The target was the small ribosomal subunit protein uS8 from a Candidatus Moranbacteria bacterium. Its binding site combined an exposed strand edge, rich in leucine and lysine, with a neighbouring helix and nearby loops. All structures and binding effects described here were computed, and none was measured in an experiment.

Target sequence: MIFDQVADMLSQIRNAQMARSREVVLPASKLKMAVAKVLLESGYLEKVALLKNQEKTSLKITIKYLADGRPKIKGIKKISHPGQRIYVGKDKIAQVKNGFGISIISTSKGVMTGKAAKEAGVGGELICQVW

Starting minibinder: MSEEIEKLIEEIAEKLENGEIPEDETLKELIRELLKNDEEVKFIIRFRFSKNASAKLEFDKENGKIILEYTNSKGVKIYLELRDYIEEILEEEQ

The predicted pose of the binder on its target:
Amino acid sequence: MIFDQVADMLSQIRNAQMARSREVVLPASKLKMAVAKVLLESGYLEKVALLKNQEKTSLKITIKYLADGRPKIKGIKKISHPGQRIYVGKDKIAQVKNGFGISIISTSKGVMTGKAAKEAGVGGELICQVW
Amino acid sequence: MSEEIEKLIEEIAEKLENGEIPEDETLKELIRELLKNDEEVKFIIRFRFSKNASAKLEFDKENGKIILEYTNSKGVKIYLELRDYIEEILEEEQ
């Protein structure tokens, strides 16, 4: 099976939520950092930190929990993966859960939400949907 | 605060604003500049940028701890924690 670093990161977040863990630490990458930043800016994560330890860079993600103890992220759907890349045009970016979630798209102008990509007039690779 | 430290922080901030990982050499150079001040063991430096973004640099030489808290243009905080670099750089400077 081809390794998908974003799917791995999203799975670790989901697993940490089921275990009610405070945080996840994983190897950093340009793509993981970009996706984590979008999740943070969209209010789905509590904290994102880059840990530089000698030549190793790790990404520390602090899980966001609501006051009642439930995780802020209710669901995650990975769309593109190494065996099948999914691209969408600016006019075909669909709403997630009737506007109660986000899509994350890799565009020529960077990784951003589907809403931001539509406003910027760009399409791109649909990475995942989060709600 | 020296001009060189400010330039290095601006470079790091640009990377973090774009959701990118700052270059290792930029981070090492920042630590080299911070270590030139032998008299201060702990200090905090604050930066404000024209893009409504800011940074807070915390330096603690005794604990080998450097934390950069970058508040981006959307008001969220991204942290950069630089440990073990201090020891590596001190070995290079001997």

The binder's fourth strand paired with the target's strand through backbone hydrogen bonds, from Tyr79, Glu81 and Arg83 to the target's Val48, Leu50 and Lys52. Each variant was made from, and compared with, the best design so far, called the template.

The first variant put lysine in place of Val76 and tyrosine in place of Arg83, and it ranked far worse. In the binder's fourth strand, Val76 had rested against the target's Leu40 and Glu41, while Arg83 had bonded to Lys52 through its backbone. The variant could not be placed reliably on the target. Lysine may have suited the leucine poorly, but the two swaps could not be judged separately.

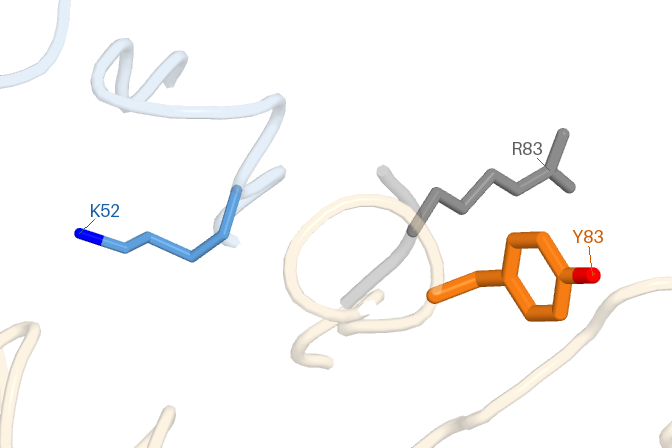
Tyrosine in place of Arg83, laid onto the template's pose near Lys52, with the old side chain gray, the new one orange and target residues blue. Each close-up shows one of several predicted models, with close polar atoms joined by dashes; some don't hold up in repeat predictions, and the text doesn't count them.

With leucine in place of Gly19, computed binding fell sharply. This binder loop glycine had grazed the target's Lys30, Met33, Ala34 and Lys37, and no dependable complex emerged without it. Glycine takes little room and allows unusual backbone angles, either of which may have mattered so close to a helix.

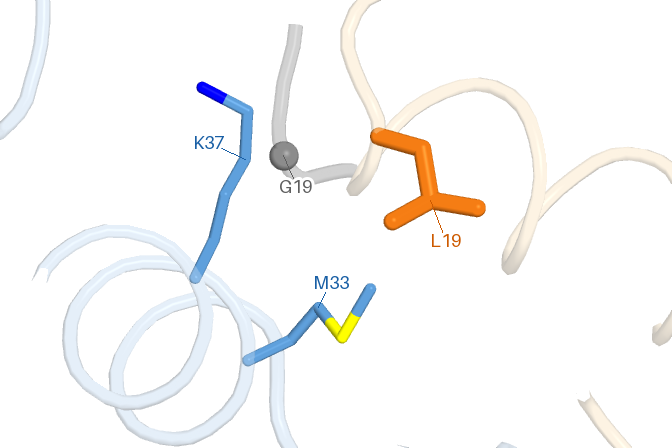
Leucine in place of Gly19, laid onto the template's pose near the target's Met33 and Lys37.

Tyrosine in place of Glu20, together with tryptophan in place of Glu81, was predicted to diminish binding greatly. In the binder's loop, Glu20 had only brushed the target's Lys30 and Met33. Glu81 had done more, pairing with the target's backbone, lying against Leu51 and forming a salt bridge with Lys60. Trading both acids for bulky rings beside a lysine-rich surface left the binding position uncertain, though either swap could have been responsible.

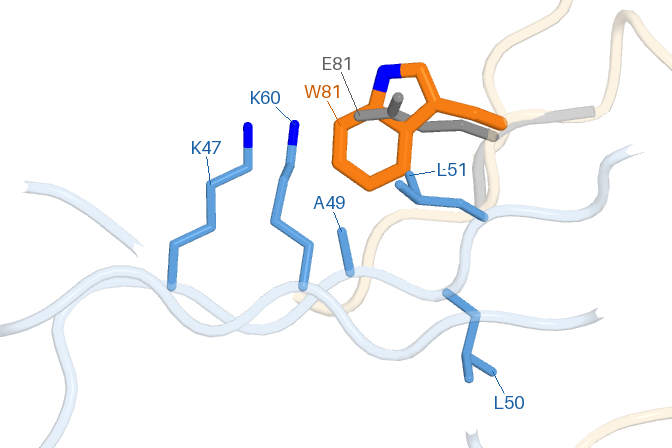
Tryptophan in place of Glu81, laid onto the template's pose near the target's Lys47, Leu51 and Lys60.

Next came valine in place of Leu16 and tyrosine in place of Leu82, a pair that ranked much worse. Leu16, in the binder's first helix, had lightly touched the target's Met33, Lys37 and Leu50, and Leu82 had leaned on Lys52 from the pairing strand. No trustworthy arrangement was found afterwards. Shrinking one leucine and enlarging the other may have upset the packing behind the interface.

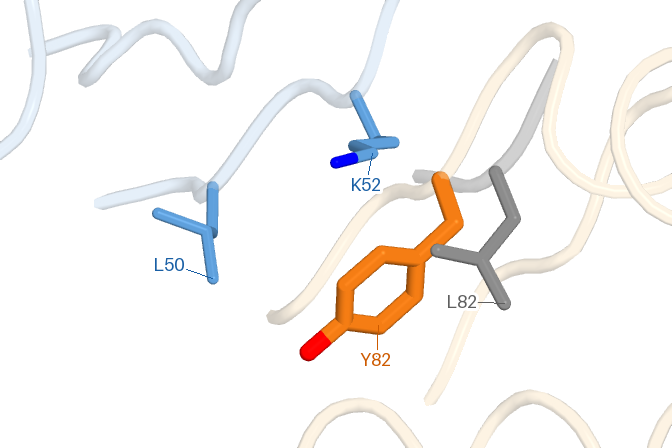
Tyrosine in place of Leu82, with the target's Leu50 and Lys52.

Computed binding dropped steeply with tyrosine in place of Ile21 and aspartate in place of Arg83. The binder's loop residue Ile21 had nestled against the target's Ala28, Ser29 and Leu50, and Arg83 had extended the strand pairing. The variant had no settled position. A ring might have crowded the isoleucine's niche, and aspartate is a poor strand former, but neither effect was isolated.

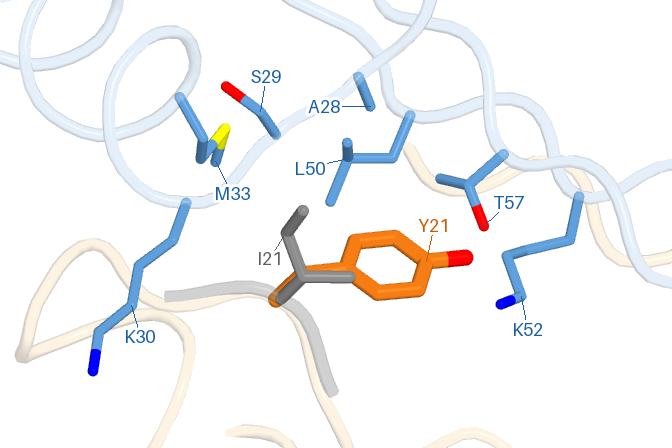
Tyrosine in place of Ile21, laid onto the template's pose near the target's Ala28, Ser29 and Leu50.

A variant with tyrosine in place of the binder's Asn52 and leucine in place of Phe59 ranked about level with the template. These positions, in a loop and the second strand, had no lasting contact with the target before or after, which probably explained the indifference. The template was kept.

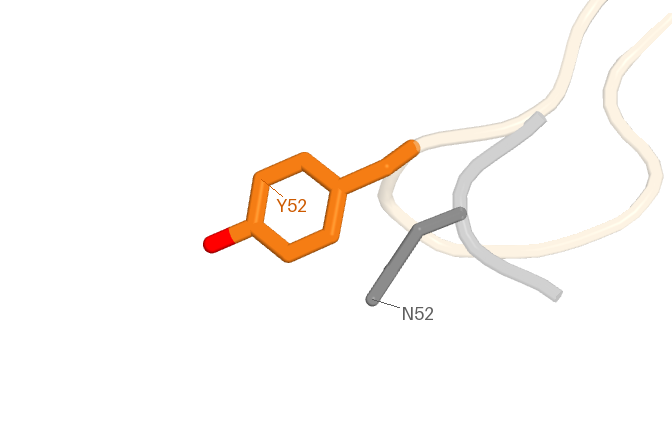
Tyrosine in place of the binder's Asn52, with no target residue close enough to draw.

Aspartate in place of Glu20, combined with tyrosine in place of Leu80, ranked worse. The loop aspartate gained a salt bridge to the target's Lys30, and the tyrosine met Leu50 and Lys52 as the strand's leucine had. However, the binder's Ile21 lost contact with Leu50, and its Leu27 with Lys52. The larger ring may have displaced these neighbours at a cost the new salt bridge could not repay.

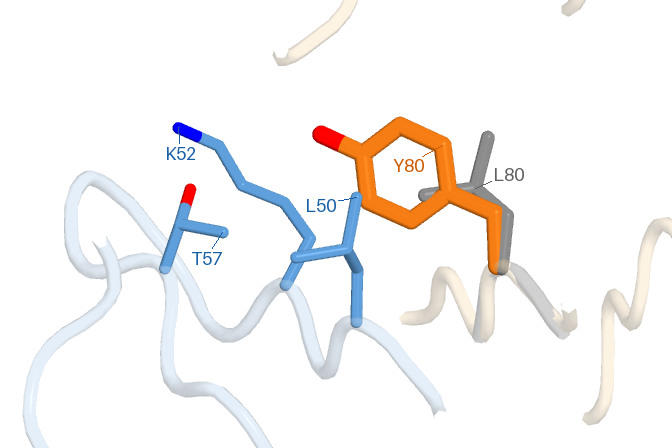
Tyrosine in place of Leu80, with the target's Leu50, Lys52 and Thr57.

Lysine in place of Glu88 was predicted to boost binding, and this variant became the template. From the binder's third helix, the glutamate had hardly reached the target's Gln54, whereas lysine lay against it. The longer side chain plausibly made a better contact with that loop.

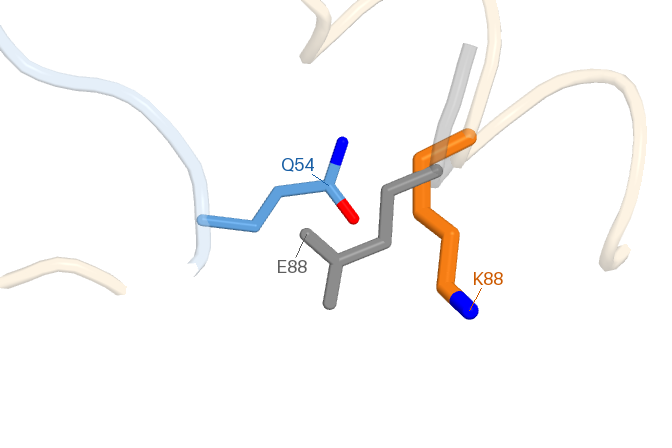
Lysine in place of Glu88, with the target's Gln54.

Histidine in place of Leu80 sent computed binding far down. The binder's leucine had pressed against the target's Leu50, and with histidine there was no credible docking. A polar, rigid ring was probably a poor partner for that hydrophobic side chain.

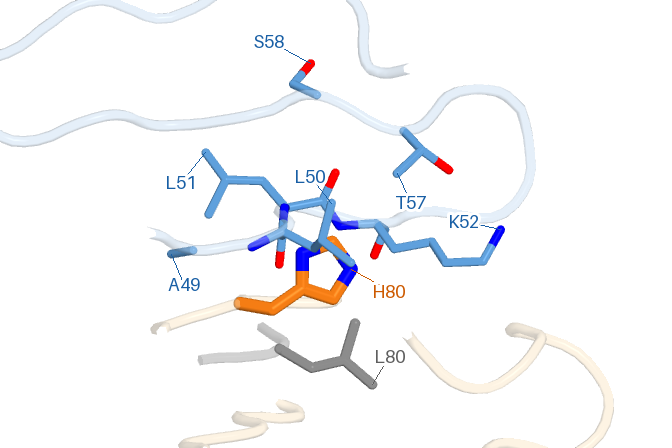
Histidine in place of Leu80, laid onto the template's pose near the target's Leu50, Lys52 and Thr57.

Serine in place of Glu81 ranked far worse. In this template, the glutamate had made backbone bonds to the target's Leu50 and Lys52 and had covered Leu51, and the variant lacked a reliable fit. Serine could in principle make the same backbone bonds, so the loss suggested that glutamate's length or charge mattered too.

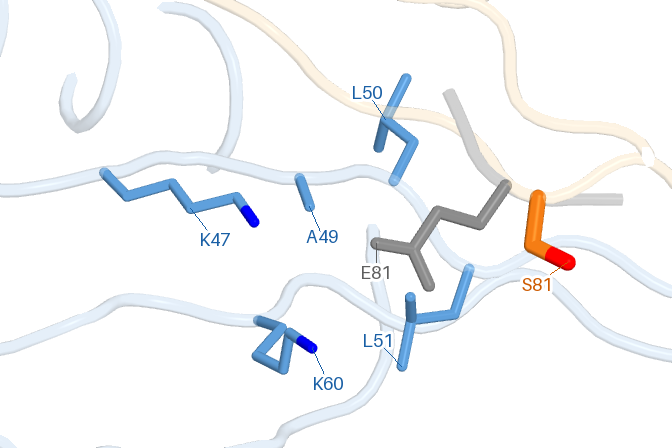
Serine in place of Glu81, laid onto the template's pose near the target's Lys47, Leu51 and Lys60.

Computed binding went up with isoleucine in place of Phe49 and leucine in place of Arg83, and both were carried forward. Position 49, in the binder's first strand, stayed clear of the target, while Leu83 kept the backbone bond to Lys52. Elsewhere, the binder's Glu17 gained a salt bridge to Lys37, Ile21 left Ala28 and Ser29 and met Lys52, and Asn72 lost its hydrogen bond to Glu41. Removing a positive charge near target lysines may have helped, but the credit belonged to the pair.

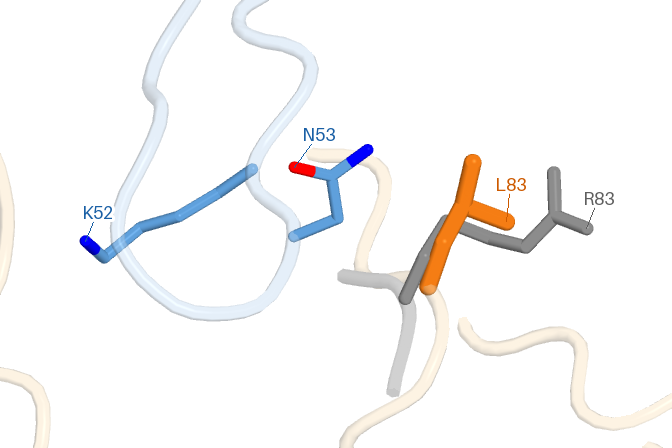
Leucine in place of Arg83, with the target's Lys52 and Asn53.

Methionine in place of Lys77, along with asparagine in place of Asp84, was predicted to diminish binding. Strand position 77 skimmed the target's Leu40 and Val48 either way. Loop position 84 stayed faintly in touch with Gln54 but no longer with Asn53, and the binder's Ile21 regained Ala28. These small shifts did not explain the decline.

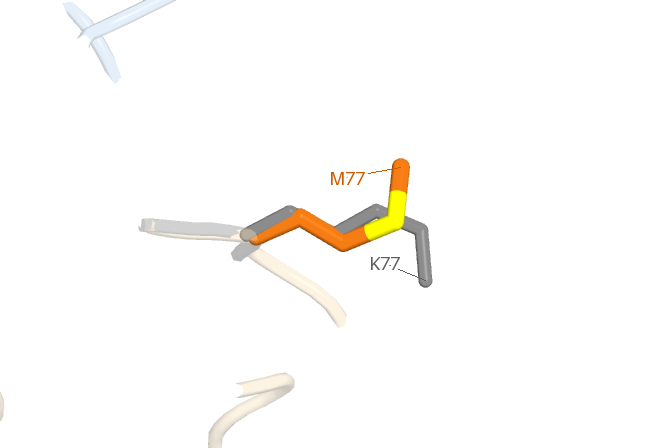
Methionine in place of Lys77, with no target residue close enough to draw.

Isoleucine in place of Leu82 left computed binding essentially unchanged, and the template stayed. The new strand side chain sat more firmly on the target's Lys52, and the binder's Glu81 gained a salt bridge to Lys47. Meanwhile Glu17 lost its bridge to Lys37, and Ile21 moved from Lys52 and Thr57 back to Ala28 and Ser29. The gains and losses seemed to cancel.

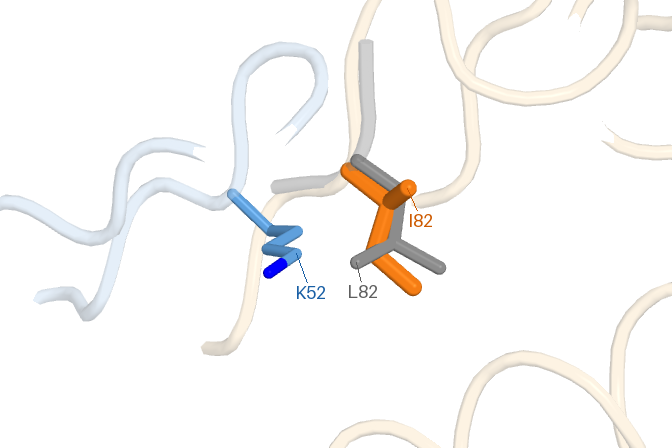
Isoleucine in place of Leu82, with the target's Lys52.

The variant with asparagine in place of Asp24 and isoleucine in place of Asn72 ranked much worse. Asp24, in the binder's second helix, had formed a salt bridge with the target's Lys52, while Asn72, in the third strand, had only skirted Lys37 and Glu41. No convincing complex remained. The lost charge pair was a likely cause, although the isoleucine could have contributed.

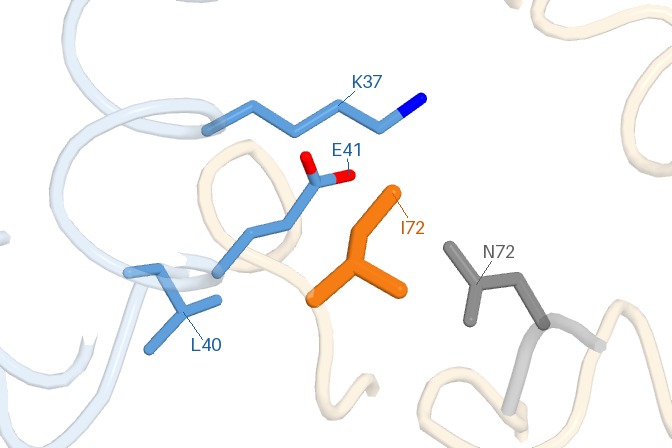
Isoleucine in place of Asn72, laid onto the template's pose near the target's Lys37, Leu40 and Glu41.

With alanine in place of Leu80, computed binding went down. The methyl group scarcely reached the target's Leu50, which leucine had covered. The binder's Ile21 shifted from Lys52 toward Ala28 and Ser29, and Glu81 picked up a salt bridge to Lys47. Taken with the tyrosine and histidine variants, this suggested that position 80 needed a medium-sized aliphatic side chain.

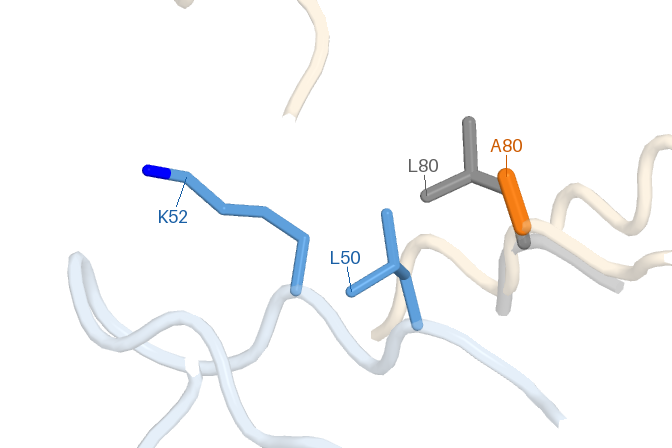
Alanine in place of Leu80, with the target's Leu50 and Lys52.

Arginine in place of Glu81 was predicted to diminish binding severely. The glutamate had paired with the target's strand and rested on Leu51, whereas the arginine variant could not be positioned with any certainty. Length alone was apparently not enough. With the target's Lys47 and Lys60 nearby, a need for negative charge would fit the tryptophan, serine and arginine variants alike.

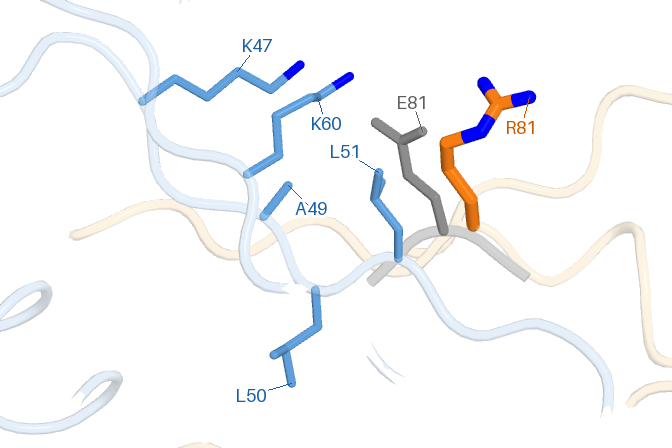
Arginine in place of Glu81, laid onto the template's pose near the target's Lys47, Leu51 and Lys60.

Glutamate in place of Leu83 ranked about the same and was not adopted. The backbone bond to the target's Lys52 persisted. The binder's Ile21 gained contact with Ala28, Glu81 a salt bridge to Lys47, and Tyr85 a hydrogen bond to the backbone of Asn53, all without a net benefit. Both residues at position 83 seemed to act mainly through their backbone.

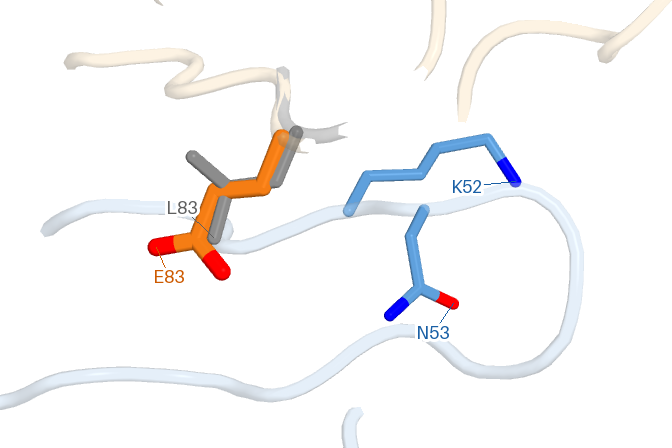
Glutamate in place of Leu83, with the target's Lys52 and Asn53.

Glycine in place of the binder's Ser50, with tyrosine in place of Leu83, ranked better and became the template. Loop position 50 made no steady contact in either form. Tyr83 kept the backbone bond and spread over the target's Leu51, Lys52 and Asn53, while the binder's Leu82 settled onto Lys52 and Tyr85 bonded to the backbone of Asn53. The ring's broad contact was a plausible benefit, though glycine's share was unknown. It also suggested that the first variant had suffered from Lys76, or from its different background, more than from tyrosine itself.

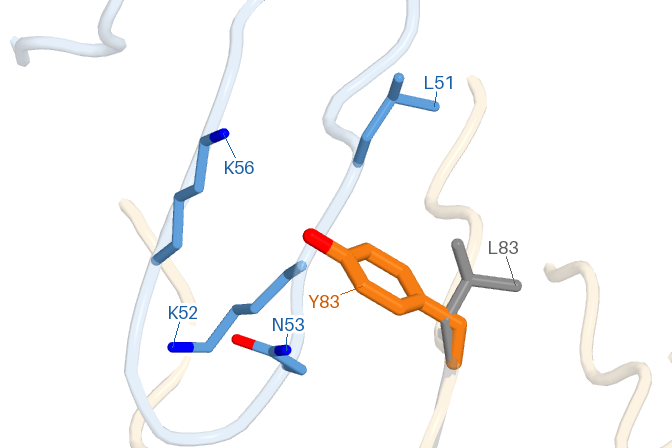
Tyrosine in place of Leu83, with the target's Leu51, Lys52, Asn53 and Lys56.

Aspartate in place of Glu17 made no appreciable difference to computed binding, so glutamate stayed. At this position in the binder's first helix, the shorter acid kept the backbone hydrogen bond to the target's Lys37 but lost the salt bridge. That bridge therefore appeared to add little.

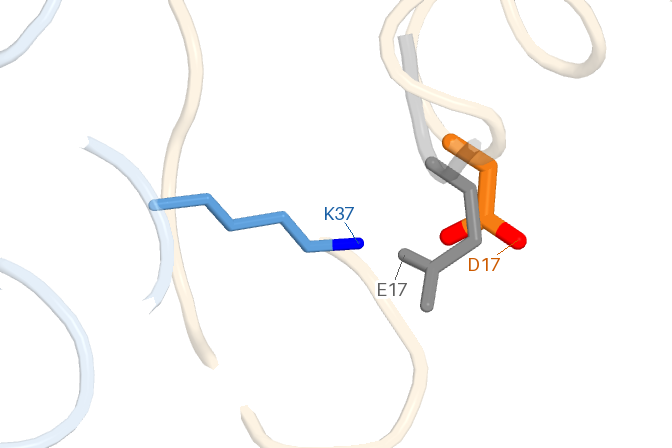
Aspartate in place of Glu17, with the target's Lys37.

The best design overall carried isoleucine in place of Phe49, glycine in place of Ser50, tyrosine in place of Arg83 and lysine in place of Glu88. It ranked far better than the starting minibinder, and its interface was predicted with confidence.

Final sequence: MSEEIEKLIEEIAEKLENGEIPEDETLKELIRELLKNDEEVKFIIRFRIGKNASAKLEFDKENGKIILEYTNSKGVKIYLELYDYIEKILEEEQ

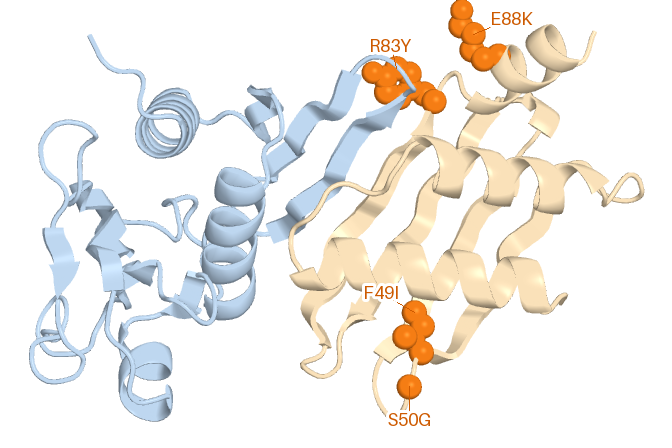
The whole final complex, with the target pale blue, the binder pale orange and side chains that differ from the start as orange spheres.

Above all, the predictions favored a binder that extended the target's sheet, with the backbones of positions 79, 81 and 83 bonded to the target's Val48, Leu50 and Lys52. Along that strand they favored leucine at 80 against Leu50, glutamate at 81 between Lys47 and Lys60, and leucine or isoleucine at 82 beside Lys52. Position 83 accepted several side chains, with tyrosine covering the most target surface. Around the strand, they favored glycine at 19 and lysine at 88, although the Gln54 contact made by that lysine was not among the final design's main ones. Evidence from paired swaps, and so less certain, supported aliphatic residues at 21 and 76 and an acid at 24 facing Lys52. The changes to avoid were bulk at 19, a ring or a very small side chain at 80, and loss of the acid at 81.